Client: The target is a YgiT-type zinc finger protein from a Spirochaetales bacterium.

Target sequence: MMEEILCPHCQVVKTMTLIRQTEIFEEGGKSITYEIEFFRCPDCHEEWEEEAQLDRNLKAAREAYDRL

Starting antibody Fv, with heavy (HC) and light (LC) chains each numbered sequentially: VH: EVQLVESGGGVVQPGGSLRLSCAVSGFPVRNSRMHWVRQAPGKGLDWVSLINYDGNSKYYADSVKGRFTISRDSSKNSLYLQMNSLRTEDTALYYCAKLTVSKIGRQRLLEWIWGQGTMVTVSS VL: DIQMTQSPSSLSASVGDRVTITCRASQSIYSALNWYQQKPGKAPKLLIYVASKLASGVPSRFSGSGSGTDFTLTISSLQPEDFATYYCQQRLGIPHTFGPGTKVDIK

Here is the predicted structure of the unmutated complex.
């Protein structure tokens, strides 16, 4: 649930800010919209994904592209 | 510094058991998807198992399902692979691995962290 | 499980050659494919993800293409440090299966 994760920049384990947002990408005159999730460090603002988040985010983008 | 160190390999007869360990430093294992991947001498990479960040979702290659069990111990920051009913085709160098992903907008920096591996030899 | 095959299993080439390696999936994996380079005694190094995106620090002579079931890794001008074994890996579903590898040797 709450993610106590090591920030690689800060080198300290802390509760990361979980970000869920809409990503919009223009390609070939088409607008691709999908939902993504990632972590942001509250102190240094570095953004990153755990592998499962990466897989889901890439899948969401792929599916959005396929619906065009 | 992020580091993965495997141990527990050895020589065992078919039908035997071994427990592999992966000591993790530089990040908490409890929040990470962790993998076991193996490579037989002179052969290719063979994905074996993963445990998801929630610790309860575990997945196995068909070739090891029912015989191998992945687990972790957050207090020791370690990953384990219990291998039962070993077969000669399980002979391989076993790695633990983690994918790291930094995000810069829509761009990503991906890096796999691998240990040095621990050798398992199954022979009669 | 999604089966991955690679062709050729090995090849010999000279420095400066253009090298093409192919990977085929047993079912459509869209663009969910990674390529790795492995040298003897070393852990694999990620080259390409999402079929065509270069990983950080990978020289531009490496490129990937394809979608669906057929994928290609190309080295535009082979360098001495490129003699290695190359693996594809599907990322569509768990288990994330690897191809059997393609060994690139000096001619």
């Amino acid at each position: 649930m709450m993610e106590e994760i090591l920030c690689p920049h800060c080198q300290v384990v802390k509760t990361m800010t979980l970000i869920r947002q809409t990503e919009i990408f223009e390609e070939g005159g088409k607008s691709i919209t999908y939902e993504i999730e990632f972590f942001r460090c509250p102190d240094c603002h570095e953004e990153w994904e755990e592998e499962a988040q990466l897989d889901r985010n890439l899948k969401a983008a792929r599916e959005a592209y396929d619906r065009l | 510094e992020v580091q993965l160190v495997e141990s527990g390999g050895g020589v065992v007869q078919p039908g035997g058991s071994l427990r592999l360990s992966c000591a993790v430093s530089g990040f908490p294992v409890r929040n990470s998807r962790m993998h076991w991947v193996r490579q037989a001498p002179g052969k290719g990479l063979d994905w074996v198992s993963l445990i998801n960040y929630d610790g309860n979702s575990k997945y196995y290659a068909d070739s090891v399902k029912g015989r191998f069990t992945i687990s972790r111990d957050s207090s020791k920051n370690s990953l384990y692979l219990q291998m039962n009913s070993l077969r000669t085709e399980d002979t391989a160098l076993y790695y633990c691995a983690k994918l790291t992903v930094s995000k810069i907008g829509r761009q990503r920096l991906l890096e796999w962290i691998w240990g040095q591996g621990t050798m398992v030899t199954v022979s009669s | 499980d999604i089966q991955m095959t690679q062709s050729p299993s090995s090849l010999s080439a000279s420095v400066g050659d253009r090298v093409t390696i192919t990977c085929r999936a047993s079912q459509s994996i869209y663009s969910a494919l990674n390529w790795y380079q492995q040298k003897p005694g070393k852990a694999p190094k990620l080259l390409i993800y999402v079929a065509s995106k270069l990983a950080s620090g990978v020289p531009s002579r490496f490129s990937g293409s394809g979608s669906g079931t057929d994928f290609t890794l190309t080295i535009s001008s082979l360098q001495p440090e490129d003699f290695a074994t190359y693996y594809c890996q599907q990322r569509l579903g768990i288990p994330h299966t690897f191809g059997p590898g393609t060994k690139v040797d000096i001619k």

Consultant: Every structure and binding outcome discussed here is a computational prediction, not a measurement.

Client: For the first round, is binding up, down or flat after HC K98L?

Consultant: Far down, by prediction. HC K98 in CDR-H3 forms a salt bridge with target E50. Leucine has no charge to offer that glutamate, and the variant has no reliable bound pose, which suggests the pairing helps anchor the antibody. The starting design remains our template, the best so far.

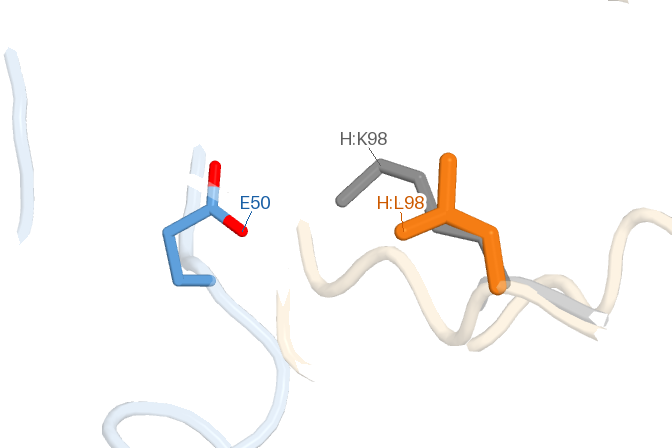
HC K98L is overlaid on the template's pose near target E50, with the old side chain gray, the new one orange and target residues blue. Here and below, any dashes link polar atoms that lie close in one sampled model; only those that persist from model to model count as bonds in the text.

Client: Briefly, how does LC R91P change binding?

Consultant: It erodes predicted binding. LC R91 in CDR-L3 makes salt bridges with E51 and D55 on a target helix. With proline, the antibody's placement becomes uncertain. Either the lost charge or proline's constraint on the loop backbone could be responsible.

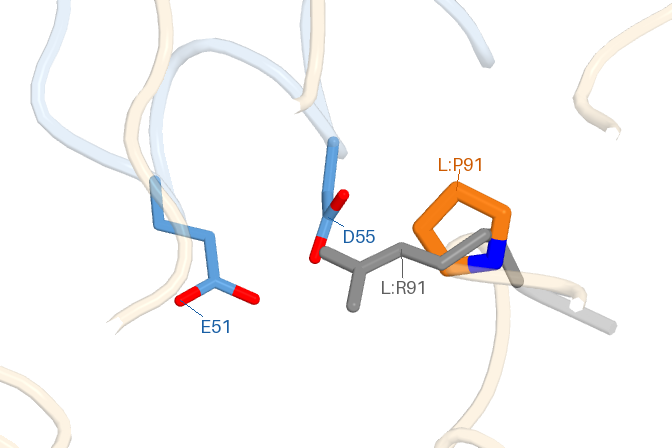
LC R91P is overlaid on the template's pose beside target E51 and D55.

Client: How does HC N31G with HC R106G compare with the template in affinity?

Consultant: It is predicted to fall short. HC N31 in CDR-H1 rests against target I5, and HC R106 in CDR-H3 against target E23 and F25. Glycines remove both side chains and may loosen the loops. No dependable pose emerges, and this round cannot separate the two effects.

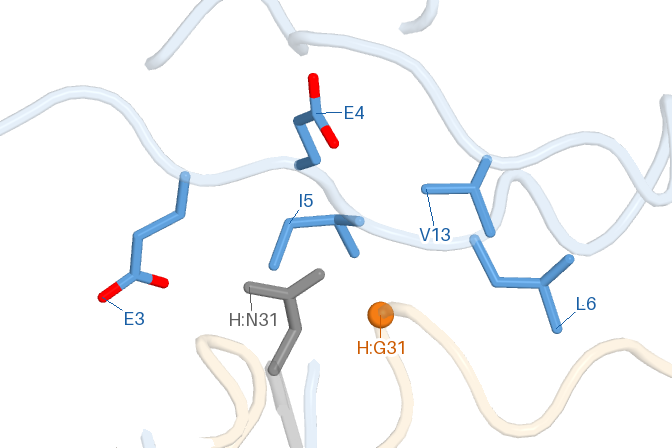
HC N31G is shown with target E3, E4, I5, L6 and V13.

Client: Up, down or flat after HC F27I plus HC K103I?

Consultant: Down, as modelled. HC F27 in CDR-H1 only grazes target L6. HC K103 in CDR-H3 lies against target F38, E47 and E49, sharing a backbone hydrogen bond with E47. The variant cannot be placed with confidence. A short, uncharged isoleucine probably suits that acidic strand less than lysine does, though either mutation could contribute.

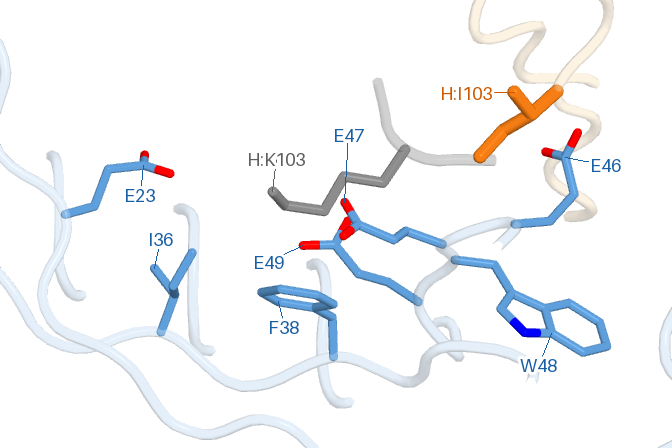
HC K103I is overlaid on the template's pose among target residues including F38, E47 and E49.

Client: What do HC L110A and LC L92I together do to binding?

Consultant: They sharply weaken predicted binding. HC L110 in CDR-H3 just brushes target L54, as LC L92 in CDR-L3 does target R62, yet the variant has no convincing pose. Such light contacts do not explain so large a loss.

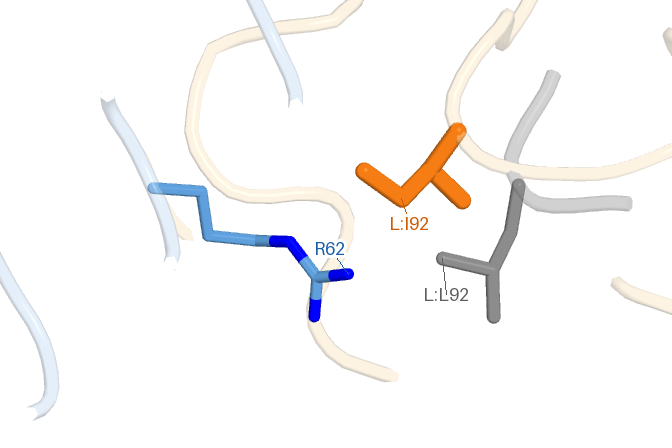
LC L92I is shown beside target R62.

Client: How does HC R106G alone measure up to the template?

Consultant: Its predicted affinity falls far short. Glycine cannot cover target E23 and F25, and the binding mode becomes uncertain. Arginine's long, positive side chain plausibly suits an acid beside an aromatic ring. The contacts do not reveal why the loss is milder when HC N31G accompanies it.

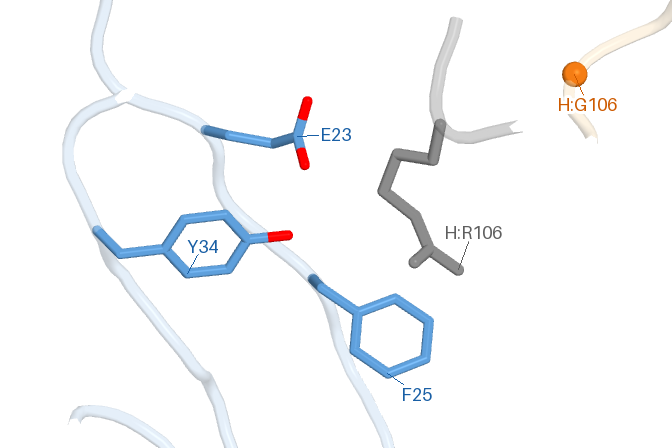
HC R106G is overlaid on the template's pose near target E23, F25 and Y34.

Client: Is binding up, down or flat with LC S31D?

Consultant: Up, in the prediction. LC S31 in CDR-L1 scarcely reaches target R62, whereas aspartate forms a salt bridge with that helix residue. Elsewhere, HC P28 gains contact with target V13. Matching a positive spot on a largely acidic surface is the likely benefit. LC S31D joins the template.

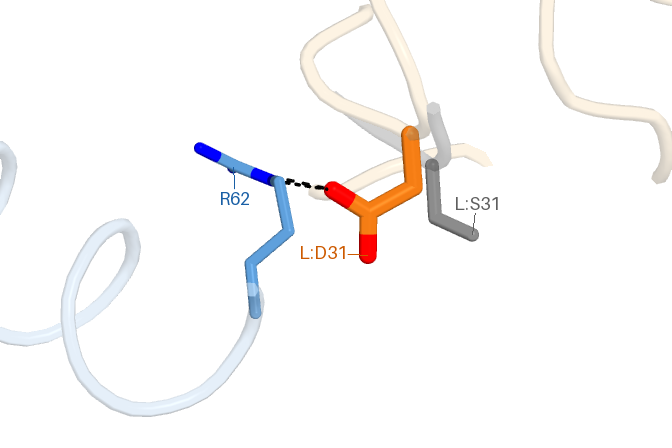
LC S31D is shown beside target R62.

Client: How does HC L99E affect binding?

Consultant: It severely erodes modelled binding. HC L99 in CDR-H3 sits against target E51, and with glutamate no trustworthy pose appears. The new acid probably repels E51 and is costly to shield from water.

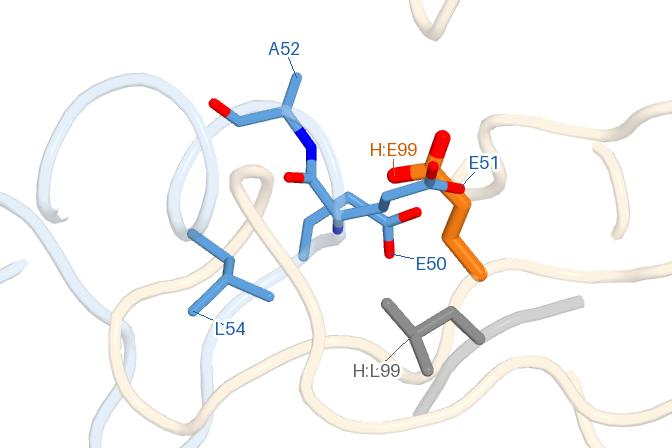
HC L99E is overlaid on the template's pose near target E50, E51, A52 and L54.

Client: Where does HC R33K with LC R91S stand against the template?

Consultant: Far below it in predicted affinity. HC R33 in CDR-H1 contacts target E51 and A52, makes a backbone hydrogen bond to E50, and forms salt bridges with E51 and D55. LC R91 pairs with those same two acids. The variant's placement is unresolved. Lysine lacks arginine's broad hydrogen-bonding head and serine lacks its charge, so together they may dismantle this network.

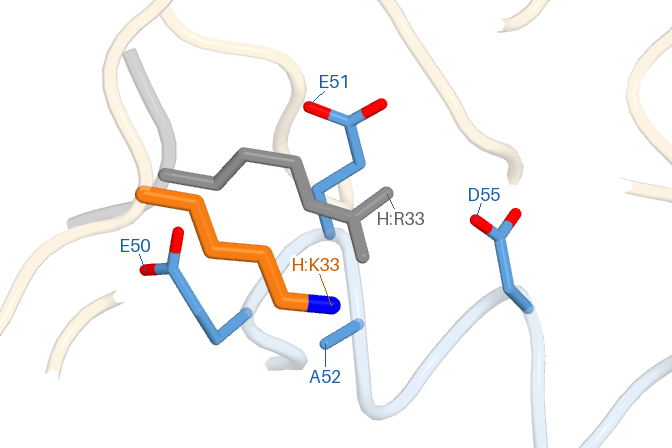
HC R33K is overlaid on the template's pose near target E50, E51, A52 and D55.

Client: After HC Y53D, is it up, down or flat?

Consultant: Predicted binding is up. HC Y53 in CDR-H2 leans on target A52, while aspartate only skims target E50 and A52. HC R30 loses a salt bridge with target E4, and HC N31 and HC R33 lose hydrogen bonds to target E4 and E50, respectively. These contacts leave the gain unexplained. HC Y53D is carried forward.

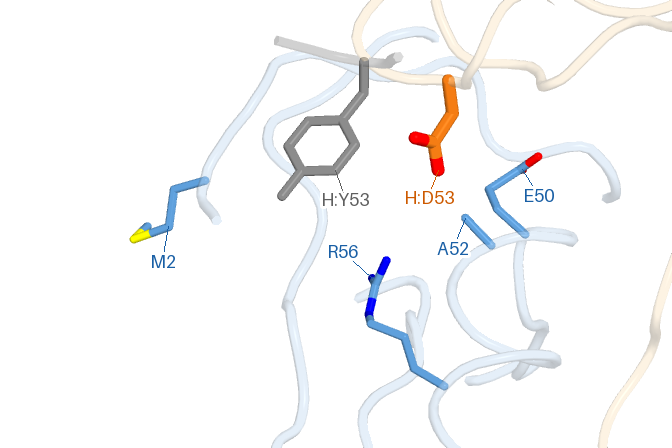
HC Y53D is shown with target M2, E50, A52 and R56.

Client: How does binding respond to HC L99M plus LC R91S?

Consultant: It is predicted to weaken. Methionine keeps leucine's contact with target E51, but serine gives up the salt bridges to target E51 and D55 and finds no steady partner. HC K103 also loses a salt bridge with target E23, while HC R30 regains its bridge with target E4 and HC R108 settles against target E49. The serine seems the likelier cause, but it is not tested alone.

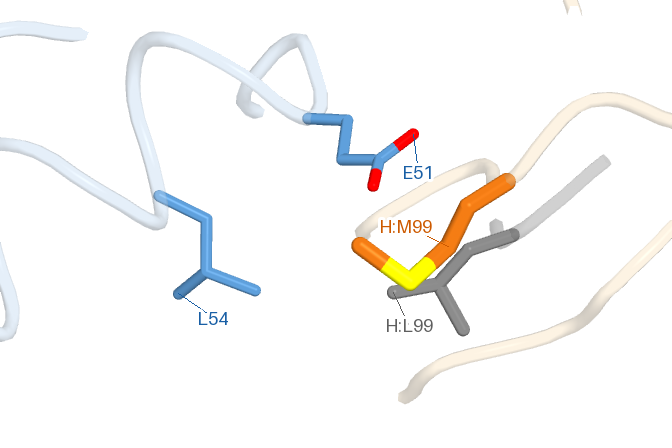
HC L99M is shown with target E51 and L54.

Client: How does the HC L99R variant compare with the template?

Consultant: It trails far behind in computed affinity. Leucine's contact with target E51 gives way to an uncertain pose, even though arginine might seem a natural partner for an acid. Since glutamate also fares badly, the position probably needs a moderately sized nonpolar side chain.

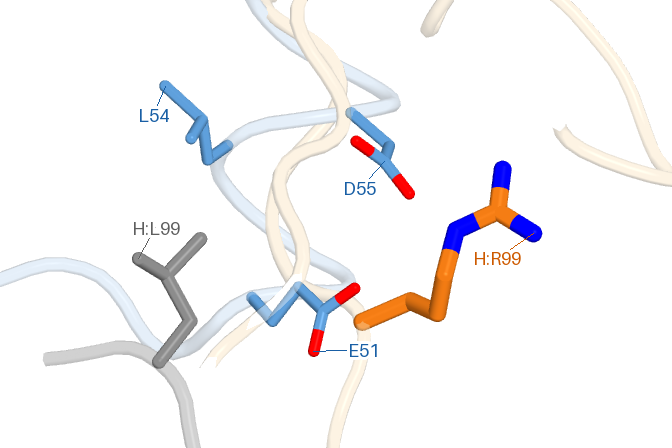
HC L99R is overlaid on the template's pose near target E51, L54 and D55.

Client: Up, down or flat for HC S102M?

Consultant: About flat, as predicted. HC S102 in CDR-H3 lightly touches target E47 and W48. Methionine lies against the W48 ring, and HC R108 adds packing with target E49. The extra contact brings no clear benefit, so the template keeps serine.

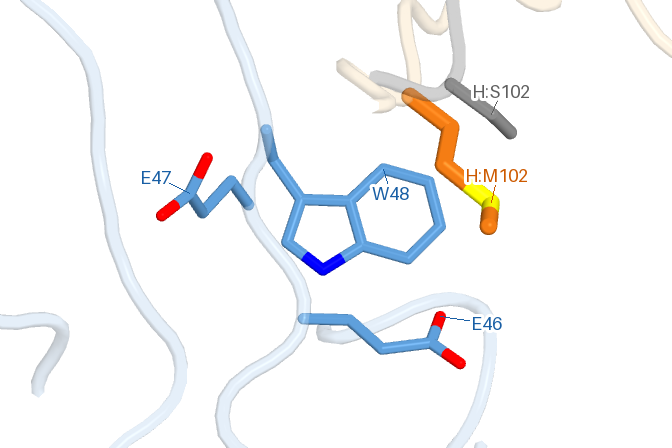
HC S102M is shown with target E46, E47 and W48.

Client: What does HC P28V do to binding?

Consultant: It leaves expected binding much as it is. HC P28 in CDR-H1 rests on target L6, whereas valine only grazes target E4 and V13. The salt bridge from HC K103 to target E23 also disappears, so neither lost contact looks decisive here. The template is unchanged.

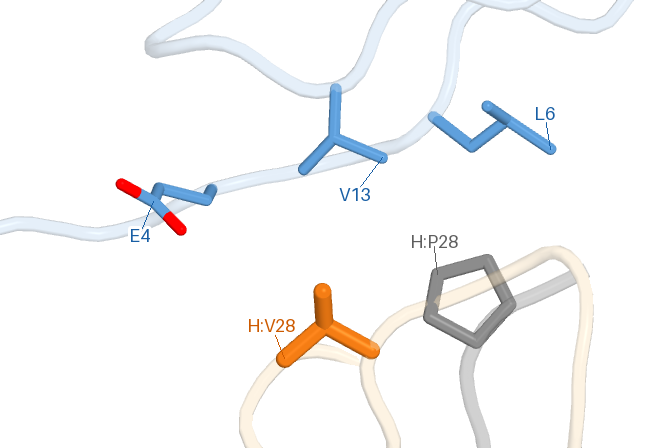
HC P28V is shown with target E4, L6 and V13.

Client: How does LC Y30D compare with the template in affinity?

Consultant: The prediction is a close match. LC Y30 in CDR-L1 lies against target R62 and D66, and aspartate retains only the R62 contact. Attraction to the arginine may offset the loss of the ring's surface, although no salt bridge appears. Tyrosine stays.

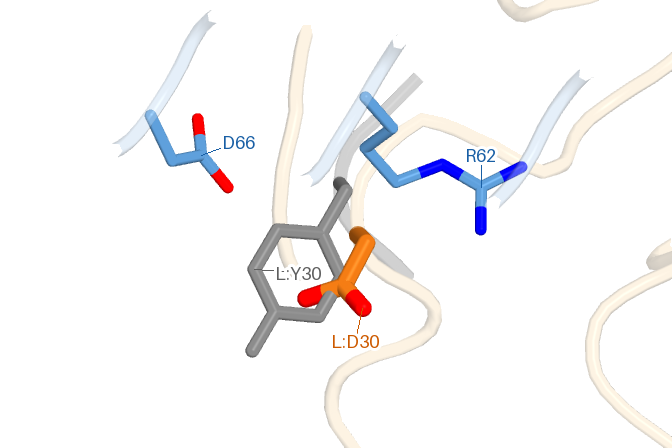
LC Y30D is shown with target R62 and D66.

Client: Is binding up, down or flat after HC S102M with LC R91F?

Consultant: Up, by prediction. Where serine made only glancing contact, HC M102 lies against target E46 and W48. LC F91 trades arginine's salt bridges to target E51 and D55 for nonpolar contact with target L58. HC T100, HC R108 and LC I94 gain packing with target P8, E49 and D55, respectively. Meanwhile, LC D31 loses its salt bridge with target R62, and LC V50 leaves target L58.

Because HC S102M alone is about neutral, the gain seems to come from phenylalanine, alone or in concert with methionine. Its ring may compensate for the missing charge in a way that proline and serine cannot. Both mutations enter the template.

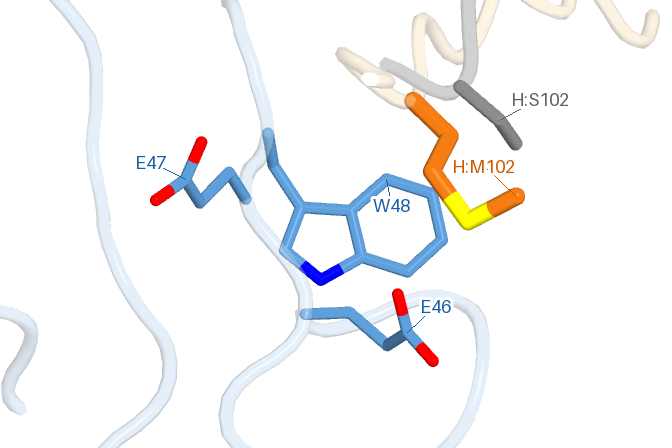
HC S102M is shown beside target E46, E47 and W48.

Client: Briefly, what is the effect of HC S32E?

Consultant: Modelled binding stays about the same. HC S32 in CDR-H1 hardly touches target E50. Glutamate brings a like charge close to it, and LC H96 loses a hydrogen bond to target D55. Both changes look unfavorable, so the contacts do not explain the tolerance. The mutation is not kept.

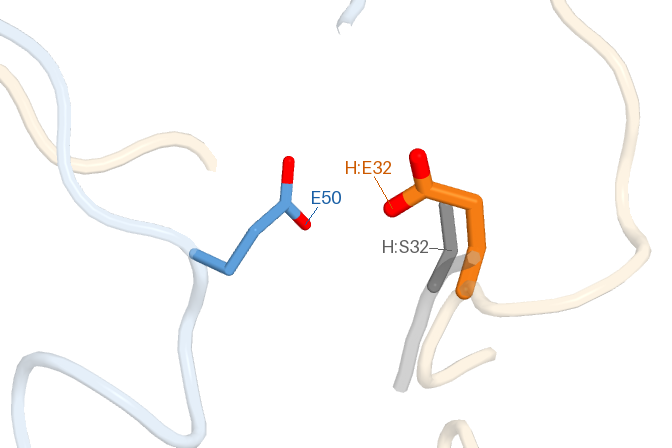
HC S32E is shown beside target E50.

Client: How does HC R33K with HC V101K fare against the template?

Consultant: It falls far short in predicted affinity. HC R33 pairs with target E51 and D55, while HC V101 in CDR-H3 nestles against target E49 and L54 and shares a backbone hydrogen bond with E49. The variant has no reliable pose. Lysine may be too long and polar for valine's spot. HC R33K features in both this large loss and an earlier one, but never alone, so its share is unknown.

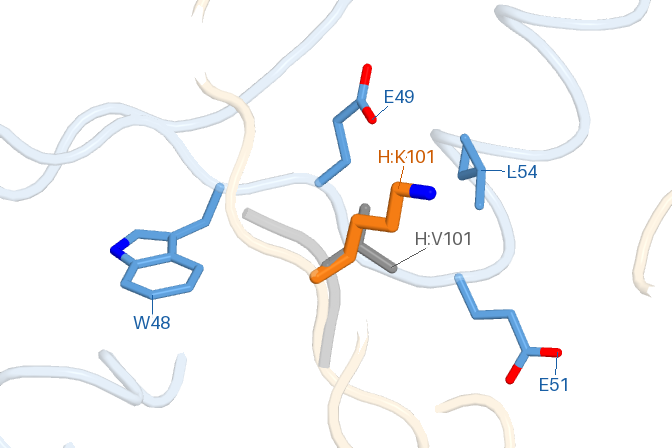
HC V101K is shown with target W48, E49, E51 and L54.

Client: Which design is best overall?

Consultant: The one carrying HC Y53D, HC S102M, LC S31D and LC R91F. It is predicted to bind far better than the start, with moderate confidence in the modelled interface.

Its sequence: VH: EVQLVESGGGVVQPGGSLRLSCAVSGFPVRNSRMHWVRQAPGKGLDWVSLINDDGNSKYYADSVKGRFTISRDSSKNSLYLQMNSLRTEDTALYYCAKLTVMKIGRQRLLEWIWGQGTMVTVSS VL: DIQMTQSPSSLSASVGDRVTITCRASQSIYDALNWYQQKPGKAPKLLIYVASKLASGVPSRFSGSGSGTDFTLTISSLQPEDFATYYCQQFLGIPHTFGPGTKVDIK

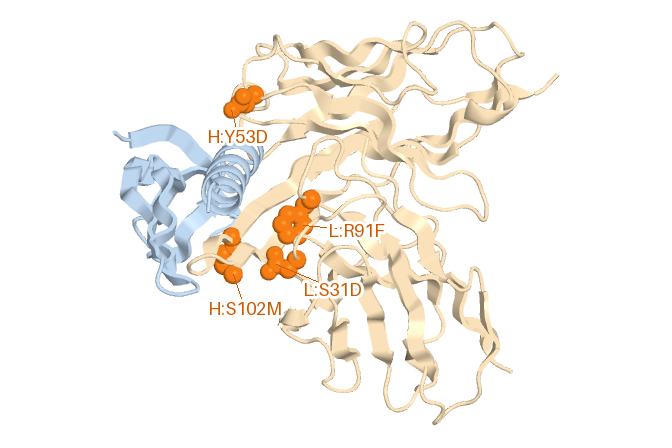
The whole final complex shows the target in pale blue and the binder in pale orange, with side chains that differ from the start as orange spheres.

Client: What does this target want from a binder?

Consultant: The predictions favor positive side chains at specific places along its acidic surface. Single mutations support lysine at HC 98 for target E50 and arginine at HC 106 for target E23 and F25. HC R33, facing target E51 and D55, also looks worth keeping, as do HC V101 and HC K103, whose backbones pair with the target strand at E49 and E47. Those three are tested only in double mutants.

They also favor nonpolar contact among the charges: leucine at HC 99, and phenylalanine at LC 91 against target L58, accompanied by methionine at HC 102 against target W48. Aspartate is favored at LC 31, although its salt bridge does not persist, and at HC 53, for unclear reasons. HC 28, HC 32 and LC 30 each tolerate the one replacement tried.

The predictions argue against either charge at HC 99, leucine at HC 98, glycine at HC 106, and giving up LC R91 without a replacement contact. They also disfavor HC L110A combined with LC L92I, so a light contact does not mean a position is free to change.